Engineer: The target is a DUF2591 domain-containing protein from Alteromonadales.

Target sequence: MKTINVETRNLNSNAIDWAIATIKGFPIKYDPMGFKTGTQAGFWIWDEAINGKMLLIGENYSPSTSWTDGGVIIENEGISLIKFDGWIAKTVDGIEAVGETPLVAAMRAYIVTNLGESTEVPEYLL

Starting minibinder sequence: SVEELIEEILEENEGNDDFMEIIEEIAELIVEEGEENAEDPEEFYEENAEEAAKLFLKQYDGSPDDEEKIEKLAKVFLDEIEDALQ

Predicted structure:
Amino acid sequence: MKTINVETRNLNSNAIDWAIATIKGFPIKYDPMGFKTGTQAGFWIWDEAINGKMLLIGENYSPSTSWTDGGVIIENEGISLIKFDGWIAKTVDGIEAVGETPLVAAMRAYIVTNLGESTEVPEYLL
Amino acid sequence: SVEELIEEILEENEGNDDFMEIIEEIAELIVEEGEENAEDPEEFYEENAEEAAKLFLKQYDGSPDDEEKIEKLAKVFLDEIEDALQ
Repeated sequence: MKTINVETRNLNSNAIDWAIATIKGFPIKYDPMGFKTGTQAGFWIWDEAINGKMLLIGENYSPSTSWTDGGVIIENEGISLIKFDGWIAKTVDGIEAVGETPLVAAMRAYIVTNLGESTEVPEYLL
Repeated sequence: SVEELIEEILEENEGNDDFMEIIEEIAELIVEEGEENAEDPEEFYEENAEEAAKLFLKQYDGSPDDEEKIEKLAKVFLDEIEDALQ
């Protein structure tokens, strides 16, 4: 799978969700034509040992847009959120990121903390 | 034949939802067969990527004659063939 480096502060939601799944160490597989679902190509979290569920990254696992997925990360990491024109997120280590939503800001800050200011992402997500 | 070998890989991988693993295995086969048998490797790879795509679509999508899907999946096979050549 071909990848490119993107500034973390510019990651779109799909790339954010993929990067977080990678940080979490989830088993990720690419379905190029939607063979499994019959509808959607994409990256799947593919672990038969975890409830037998397969989660489409960006739809069924989406910490950048789902409070269920992203809120756990905010709580566990102690990420602070400040409303100021958009949203500012700050980690306990002092890493700051911005976003149009609190989840996007927080998840970008989380990615910067774990992967740095540049993130290597599959070209498909961009 | 290469076609029969591809069909064998697909049959042995029935129920394997790691589609890229199967595609990579088929791409490696096509490279190996091209190195042994092909006068024009590039033409060989293109032809067998298309055939692999048709067989794959027949088994996993039921659409072995959908030209748009064949073209898209054949490109995935060609990318994996290129990777295997490195």

Analyst: The structures and the binding changes all come from a computational model, and none is measured.

Engineer: In the first trial, is binding better after the binder mutations F56M+V76H, or not?

Analyst: Better, yes, by prediction. On binder helix 3, M56 lies against target F35, as the phenylalanine did. On helix 4, H76 keeps valine's contact with target P32 and also reaches Y30. That extra reach may help, though neither mutation is tested alone. Both carry forward into the current lead.

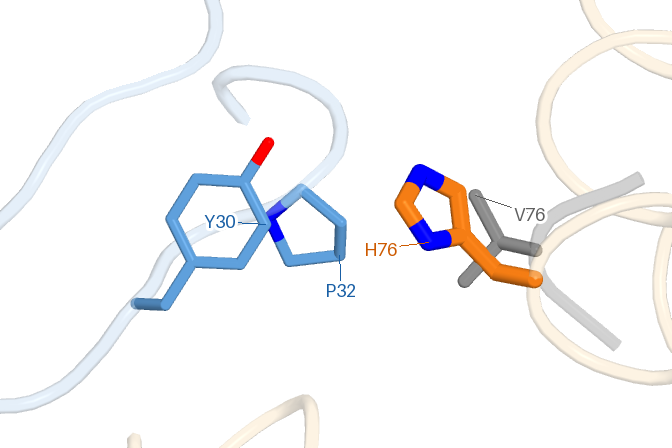
V76H beside target Y30 and P32, with the old side chain gray, the new one orange and target residues blue. In every panel, a dashed line is a polar contact in that particular model; a bond that most other predictions lack is treated as absent in the text.

Engineer: Estimate whether D17E+D18Y+F19Y+K72F improves, impairs, or maintains binding.

Analyst: The model expects it to impair binding severely, and finds no reliable pose. In the current lead, binder loop residues D17 and D18 meet target K36 and K29, F19 rests on target D31, P32 and F35, and K72 touches target M33. With all of these changed together, the cause is unclear.

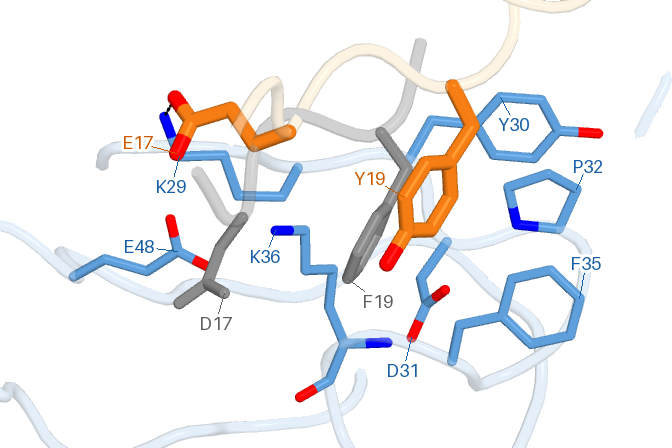
F19Y and D17E near target D31, P32, F35 and K36.

Engineer: Tell me whether D17E+I23F+Y60M+H76S affects how the binder binds the target.

Analyst: It seems to: predicted binding weakens sharply, and the binder's placement becomes uncertain. The mutations lengthen the acid paired with target K36, enlarge a side chain that only grazes target P32, and remove the rings lying against target F35 and Y30. Lost packing is plausible, but so is crowding.

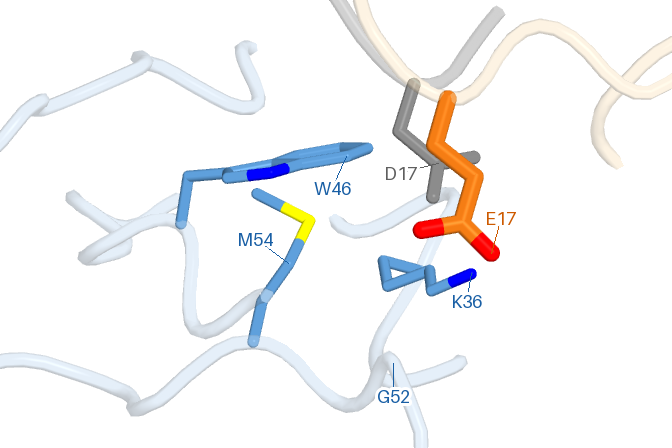
D17E near target K36 and W46, with the variant overlaid on the earlier pose.

Engineer: How does D17Y+D18Y+L73V+H76Y look for binding?

Analyst: Poor; modelled binding deteriorates greatly, with no dependable complex. The binder loop loses the negative charges facing target K36 and K29. Meanwhile binder L73 shrinks beside target M33, and H76 grows beside target Y30 and P32. Either region could be responsible.

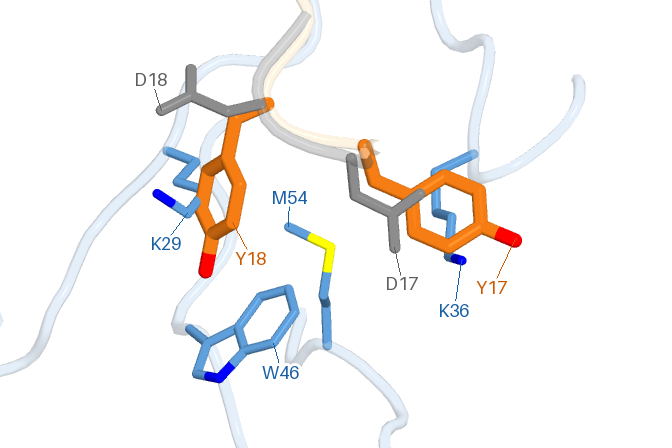
D17Y and D18Y near target K29, K36 and W46, overlaid on the earlier pose.

Engineer: How does E8K+D17E+M20E+N37D change affinity for the target?

Analyst: It probably lowers it a great deal, according to the model, which cannot settle on a pose. Binder E8 and N37 have no lasting target contact in the current lead. M20, on helix 2, nestles against target Y30 and P32, where a carboxylate would be costly to bury. That makes M20E a suspect, though D17E also alters the interface.

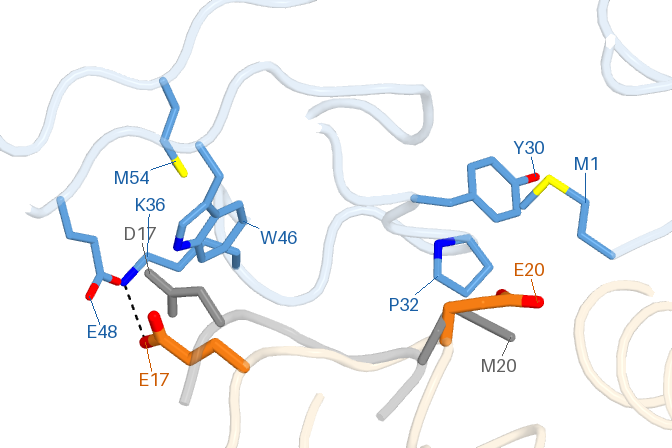
D17E and M20E with target Y30, P32, K36 and W46.

Engineer: Tell me whether Y60D leaves the binder binding the target better or worse than the current lead.

Analyst: Far worse, in the prediction. Binder D60 still touches target F35 from helix 3, but neighboring D61 loses its own contact with that ring. A short, charged aspartate probably covers a phenylalanine poorly compared with tyrosine's broad aromatic face.

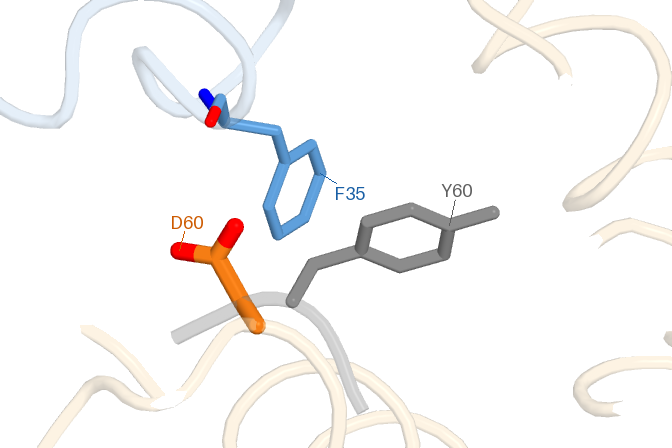
Y60D beside target F35.

Engineer: Is binding better after Y60F, or not?

Analyst: Not. It's predicted to be much worse, and no trustworthy pose emerges. The mutation keeps the ring that meets target F35 and removes only the hydroxyl, so an aromatic ring alone seems insufficient. Binder Y60 shows no hydrogen bond to the target, and the contacts don't explain the loss.

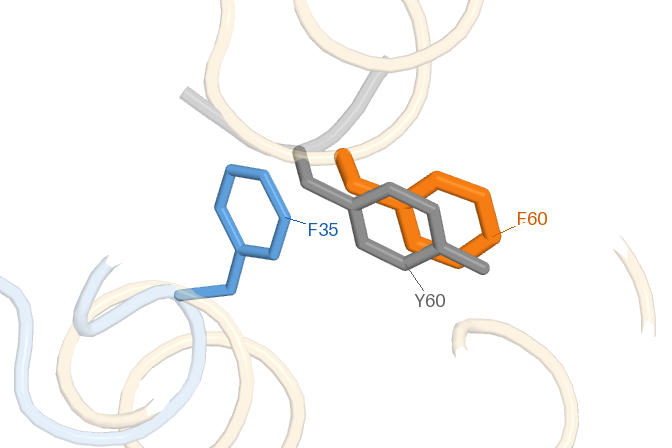
Y60F beside target F35, overlaid on the earlier pose.

Engineer: Estimate whether D17V improves, impairs, or maintains binding.

Analyst: It likely maintains it, as the computed result is about the same. Binder D17 forms a salt bridge with target K36. Valine gives up that charge pairing but lies against both K36 and target W46. Either the bridge matters little or the nonpolar contact makes up for it. The current lead keeps D17.

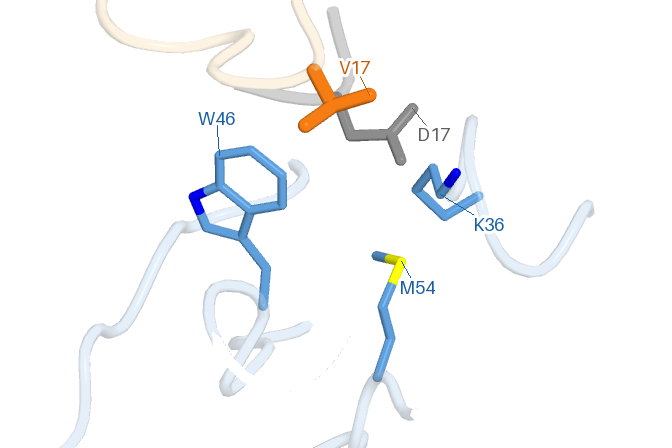
D17V with target K36, W46 and M54.

Engineer: Tell me whether D17E+F19L+L57F+Y60R affects binding.

Analyst: It seems to: modelled binding weakens drastically, leaving the pose unresolved. Binder F19, L57 and Y60 all surround target F35 in the current lead, so much of that pocket is reshaped at once. The earlier Y60 mutations cast suspicion on Y60R, but this trial doesn't isolate it.

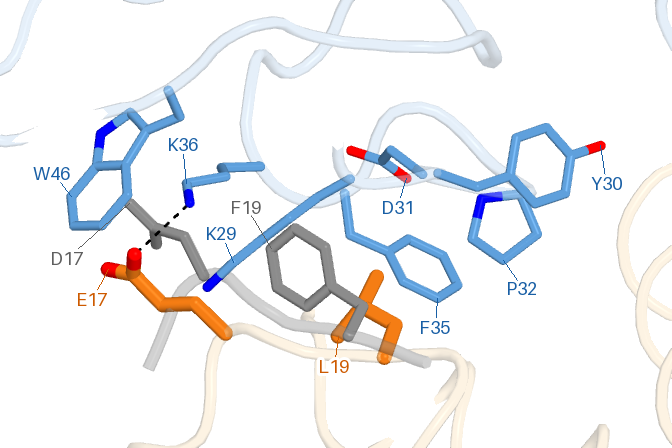
F19L and D17E near target D31, P32, F35 and K36.

Engineer: How does D18E+F19N+L57K+E80L look for binding?

Analyst: Poor; expected binding falls steeply, without a convincing pose. Binder F19 and L57 give target F35 nonpolar neighbors, and asparagine and lysine would make that pocket much more polar. This could explain the drop, though D18E beside target K29 may contribute, as may changing E80, which just brushes target M1.

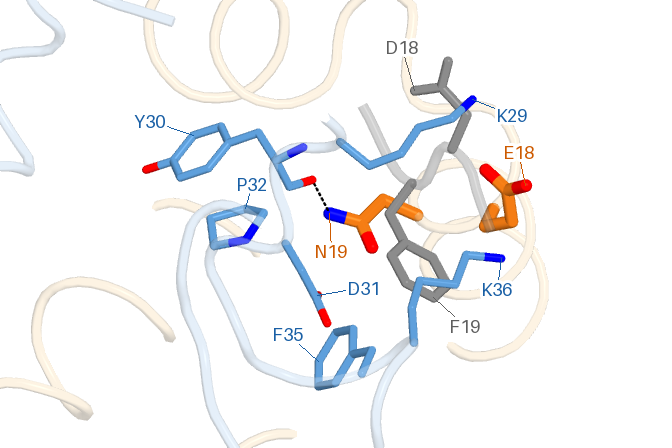
F19N and D18E near target K29, D31, P32 and F35.

Engineer: How does D18K change affinity for the target?

Analyst: It probably lowers it substantially, by prediction. Binder D18 sits against target K29, whereas K18 holds no persistent contact with the target. Reversing the charge puts one lysine near another, so repulsion is a reasonable inference.

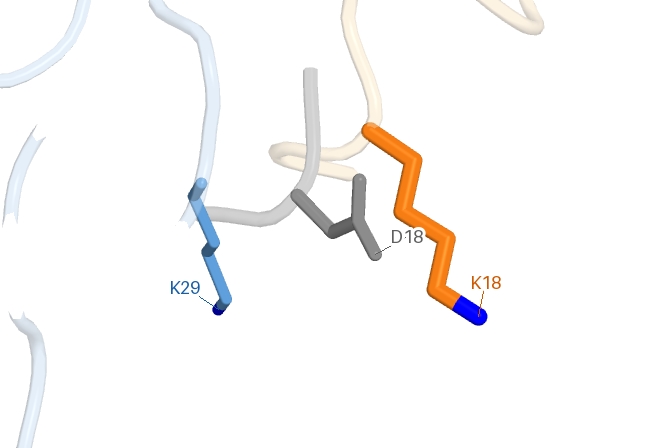
D18K near target K29.

Engineer: Tell me whether M20R leaves binding better or worse than the current lead.

Analyst: Much worse, as modelled. Binder M20 covers target Y30 and P32, while R20 leaves both and touches target M1 instead. Methionine is flexible and nonpolar, well suited to lying across those rings. Arginine's charged tip probably prefers water to that patch.

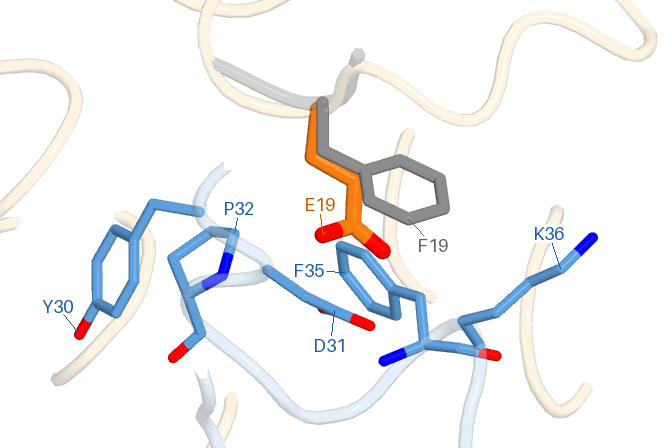
M20R with target M1, Y30 and P32.

Engineer: Is binding better after F19E+K69P, or not?

Analyst: Not. The prediction is far worse, with no credible placement. F19E replaces a binder ring beside target F35 with a negative charge near target D31. K69P removes a side chain touching target M33 and puts proline, which can distort a helix, into helix 4. Either could do the damage.

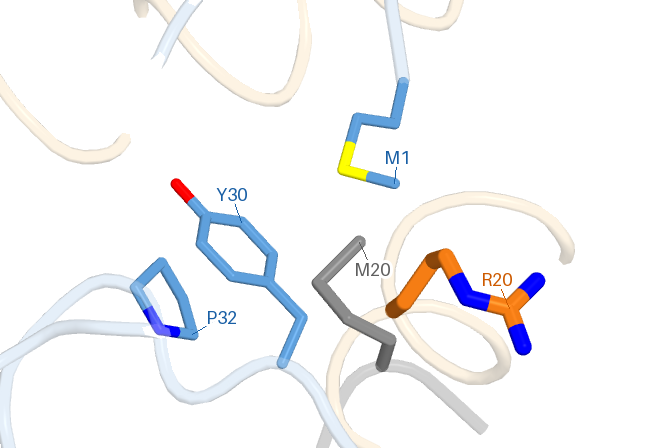
F19E near target D31, P32 and F35, overlaid on the earlier pose.

Engineer: Estimate whether L73Y+H76L improves, impairs, or maintains binding.

Analyst: It likely impairs it heavily, in the model, and the pose is uncertain. On binder helix 4, L73 meets target M33, and H76 meets target Y30 and P32. Tyrosine may be too bulky at 73, or leucine may fit poorly at 76. The pair can't be separated here.

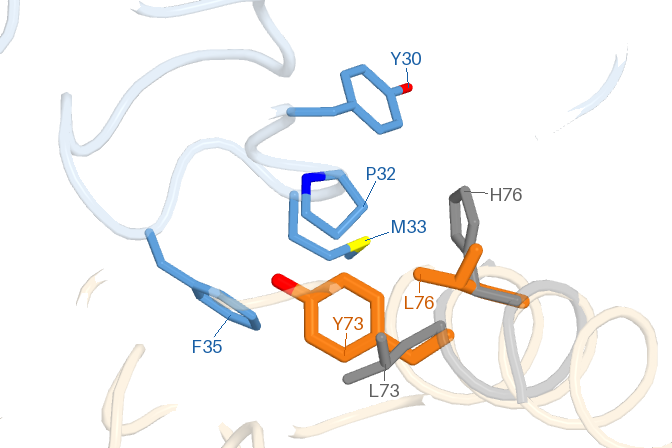
H76L and L73Y near target Y30, P32 and M33, overlaid on the earlier pose.

Engineer: Tell me whether M20Y+M56L affects how the binder binds.

Analyst: It seems to: computed binding weakens greatly, and no firm pose remains. Binder M20 faces target Y30 and P32, and binder M56 faces target F35. A rigid ring and a branched chain may conform less well than the methionines, so shape could matter as well as hydrophobicity.

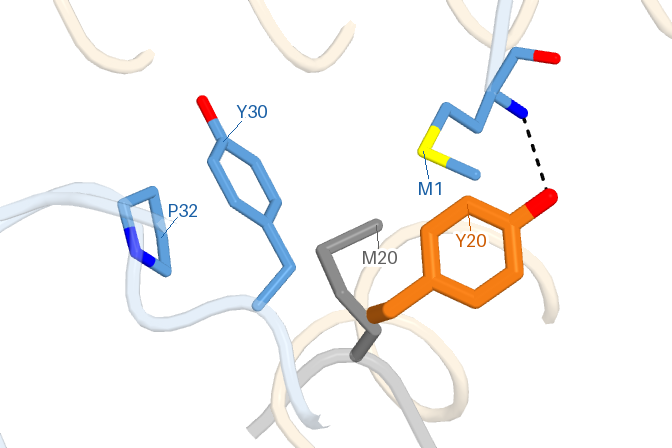
M20Y with target M1, Y30 and P32.

Engineer: How does F19Y alone look for binding?

Analyst: Promising: predicted binding improves. Binder Y19, on helix 2, retains the contacts with target D31, P32 and F35 and adds K36. Elsewhere, binder D17 gains a hydrogen bond to target W46, and binder D83 reaches target K2. Tyrosine seems to suit a site that mixes nonpolar rings with charged neighbors. F19Y joins the current lead, which suggests the second trial's loss involved its companion mutations.

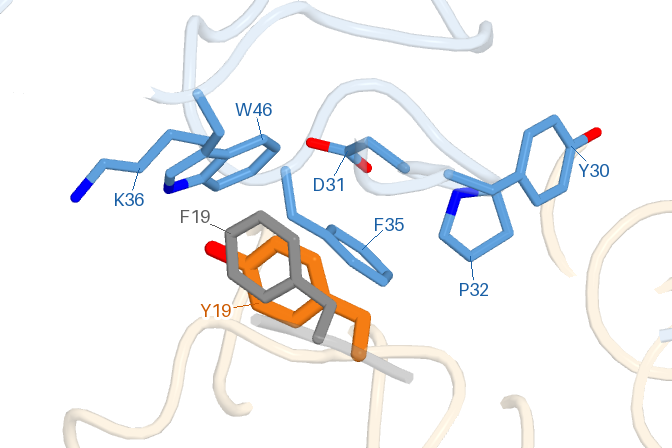
F19Y among target D31, P32, F35 and K36.

Engineer: How does M20D change affinity for the target?

Analyst: It's expected to lower it sharply, and the binder can't be placed reliably. Aspartate is short and charged, probably a poor cover for target Y30 and P32. Together with M20R, this suggests that binder position 20 tolerates neither sign of charge.

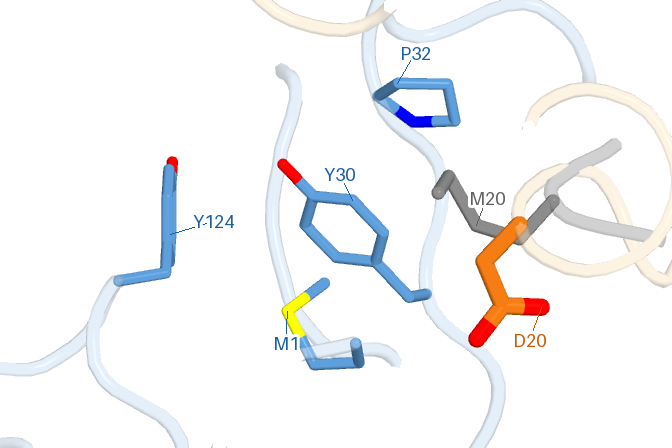
M20D with target M1, Y30, P32 and Y124.

Engineer: Tell me whether L57F+L73M+H76Q+E82D leaves binding better or worse than the current lead.

Analyst: Far worse by prediction, with no settled pose. In the current lead, binder H76 touches target Y30, P32 and Y124 and hydrogen-bonds to Y124, while binder E82 forms a salt bridge with target K2. Both change, along with side chains facing target F35 and M33. Modest changes in shape may add up, but none can be singled out.

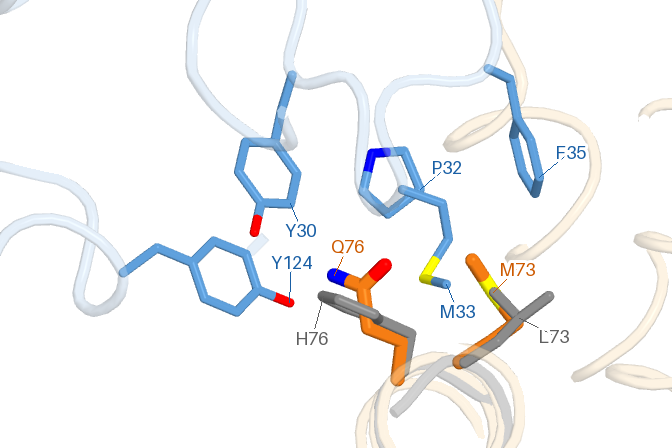
H76Q and L73M near target P32, M33 and Y124, overlaid on the earlier pose.

Engineer: Is binding better after L5K+E8A+H76V+D79V, or not?

Analyst: Better, yes, as computed. Binder position 76 returns to valine, staying against target P32 and Y124 but giving up Y30 and the hydrogen bond. Where binder D79 only skimmed target Y124, V79 presses against it and target K2. The valines may form a better nonpolar surface for that tyrosine. Positions 5 and 8 on helix 1 make no regular target contact before or after, though indirect effects are possible.

Elsewhere, binder Y19 gains a hydrogen bond to the backbone of target K36 and loses touch with P32. Binder D18 and M20 pick up target K29 and M1 respectively, and binder D17 loses its hydrogen bond to target W46. No single mutation can take the credit, and all four are kept.

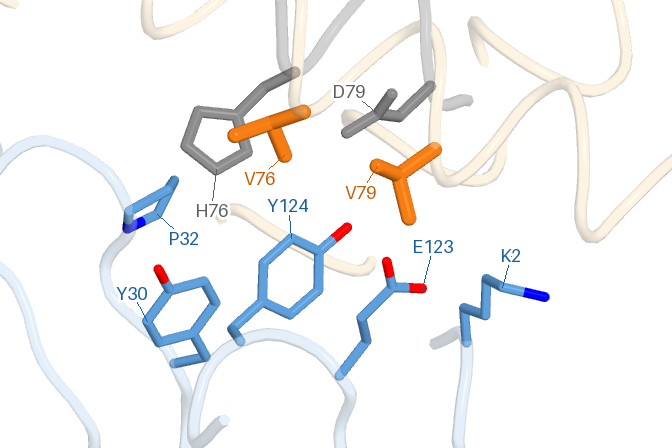
H76V and D79V with target K2, P32 and Y124.

Engineer: Which design is best overall?

Analyst: That one, which is predicted to bind far better than the start. Its net mutations are L5K+E8A+F19Y+F56M+D79V.

Its sequence: SVEEKIEAILEENEGNDDYMEIIEEIAELIVEEGEENAEDPEEFYEENAEEAAKLMLKQYDGSPDDEEKIEKLAKVFLVEIEDALQ

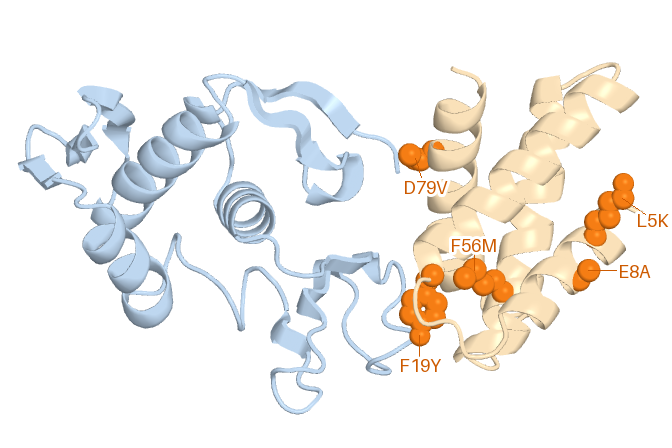
The whole final complex, with the target pale blue, the binder pale orange and side chains that differ from the start as orange spheres.

Engineer: What does this target want from a binder?

Analyst: The predictions favor a largely nonpolar pocket around target F35, formed by binder Y19, M56, L57 and Y60, with D61 alongside. Tyrosine does better than phenylalanine at both 19 and 60. They also favor flexible, uncharged methionine at binder position 20, over target Y30 and P32, and aspartate at 18, beside target K29. Binder position 17 accepts either aspartate or valine beside target K36.

On helix 4 of the best design, K69, K72 and L73 flank target M33, and E80 hydrogen-bonds to target Y124 and the backbone of K2. Small nonpolar side chains at binder positions 76 and 79 appear to suit target Y124, though that evidence comes from a combined trial.

The predictions argue most clearly against a charge at binder position 20, lysine at 18, and replacing Y60, even with phenylalanine. Less directly, they discourage losing the ring at 19 or changing L57 or L73, which fare badly but appear only alongside other mutations.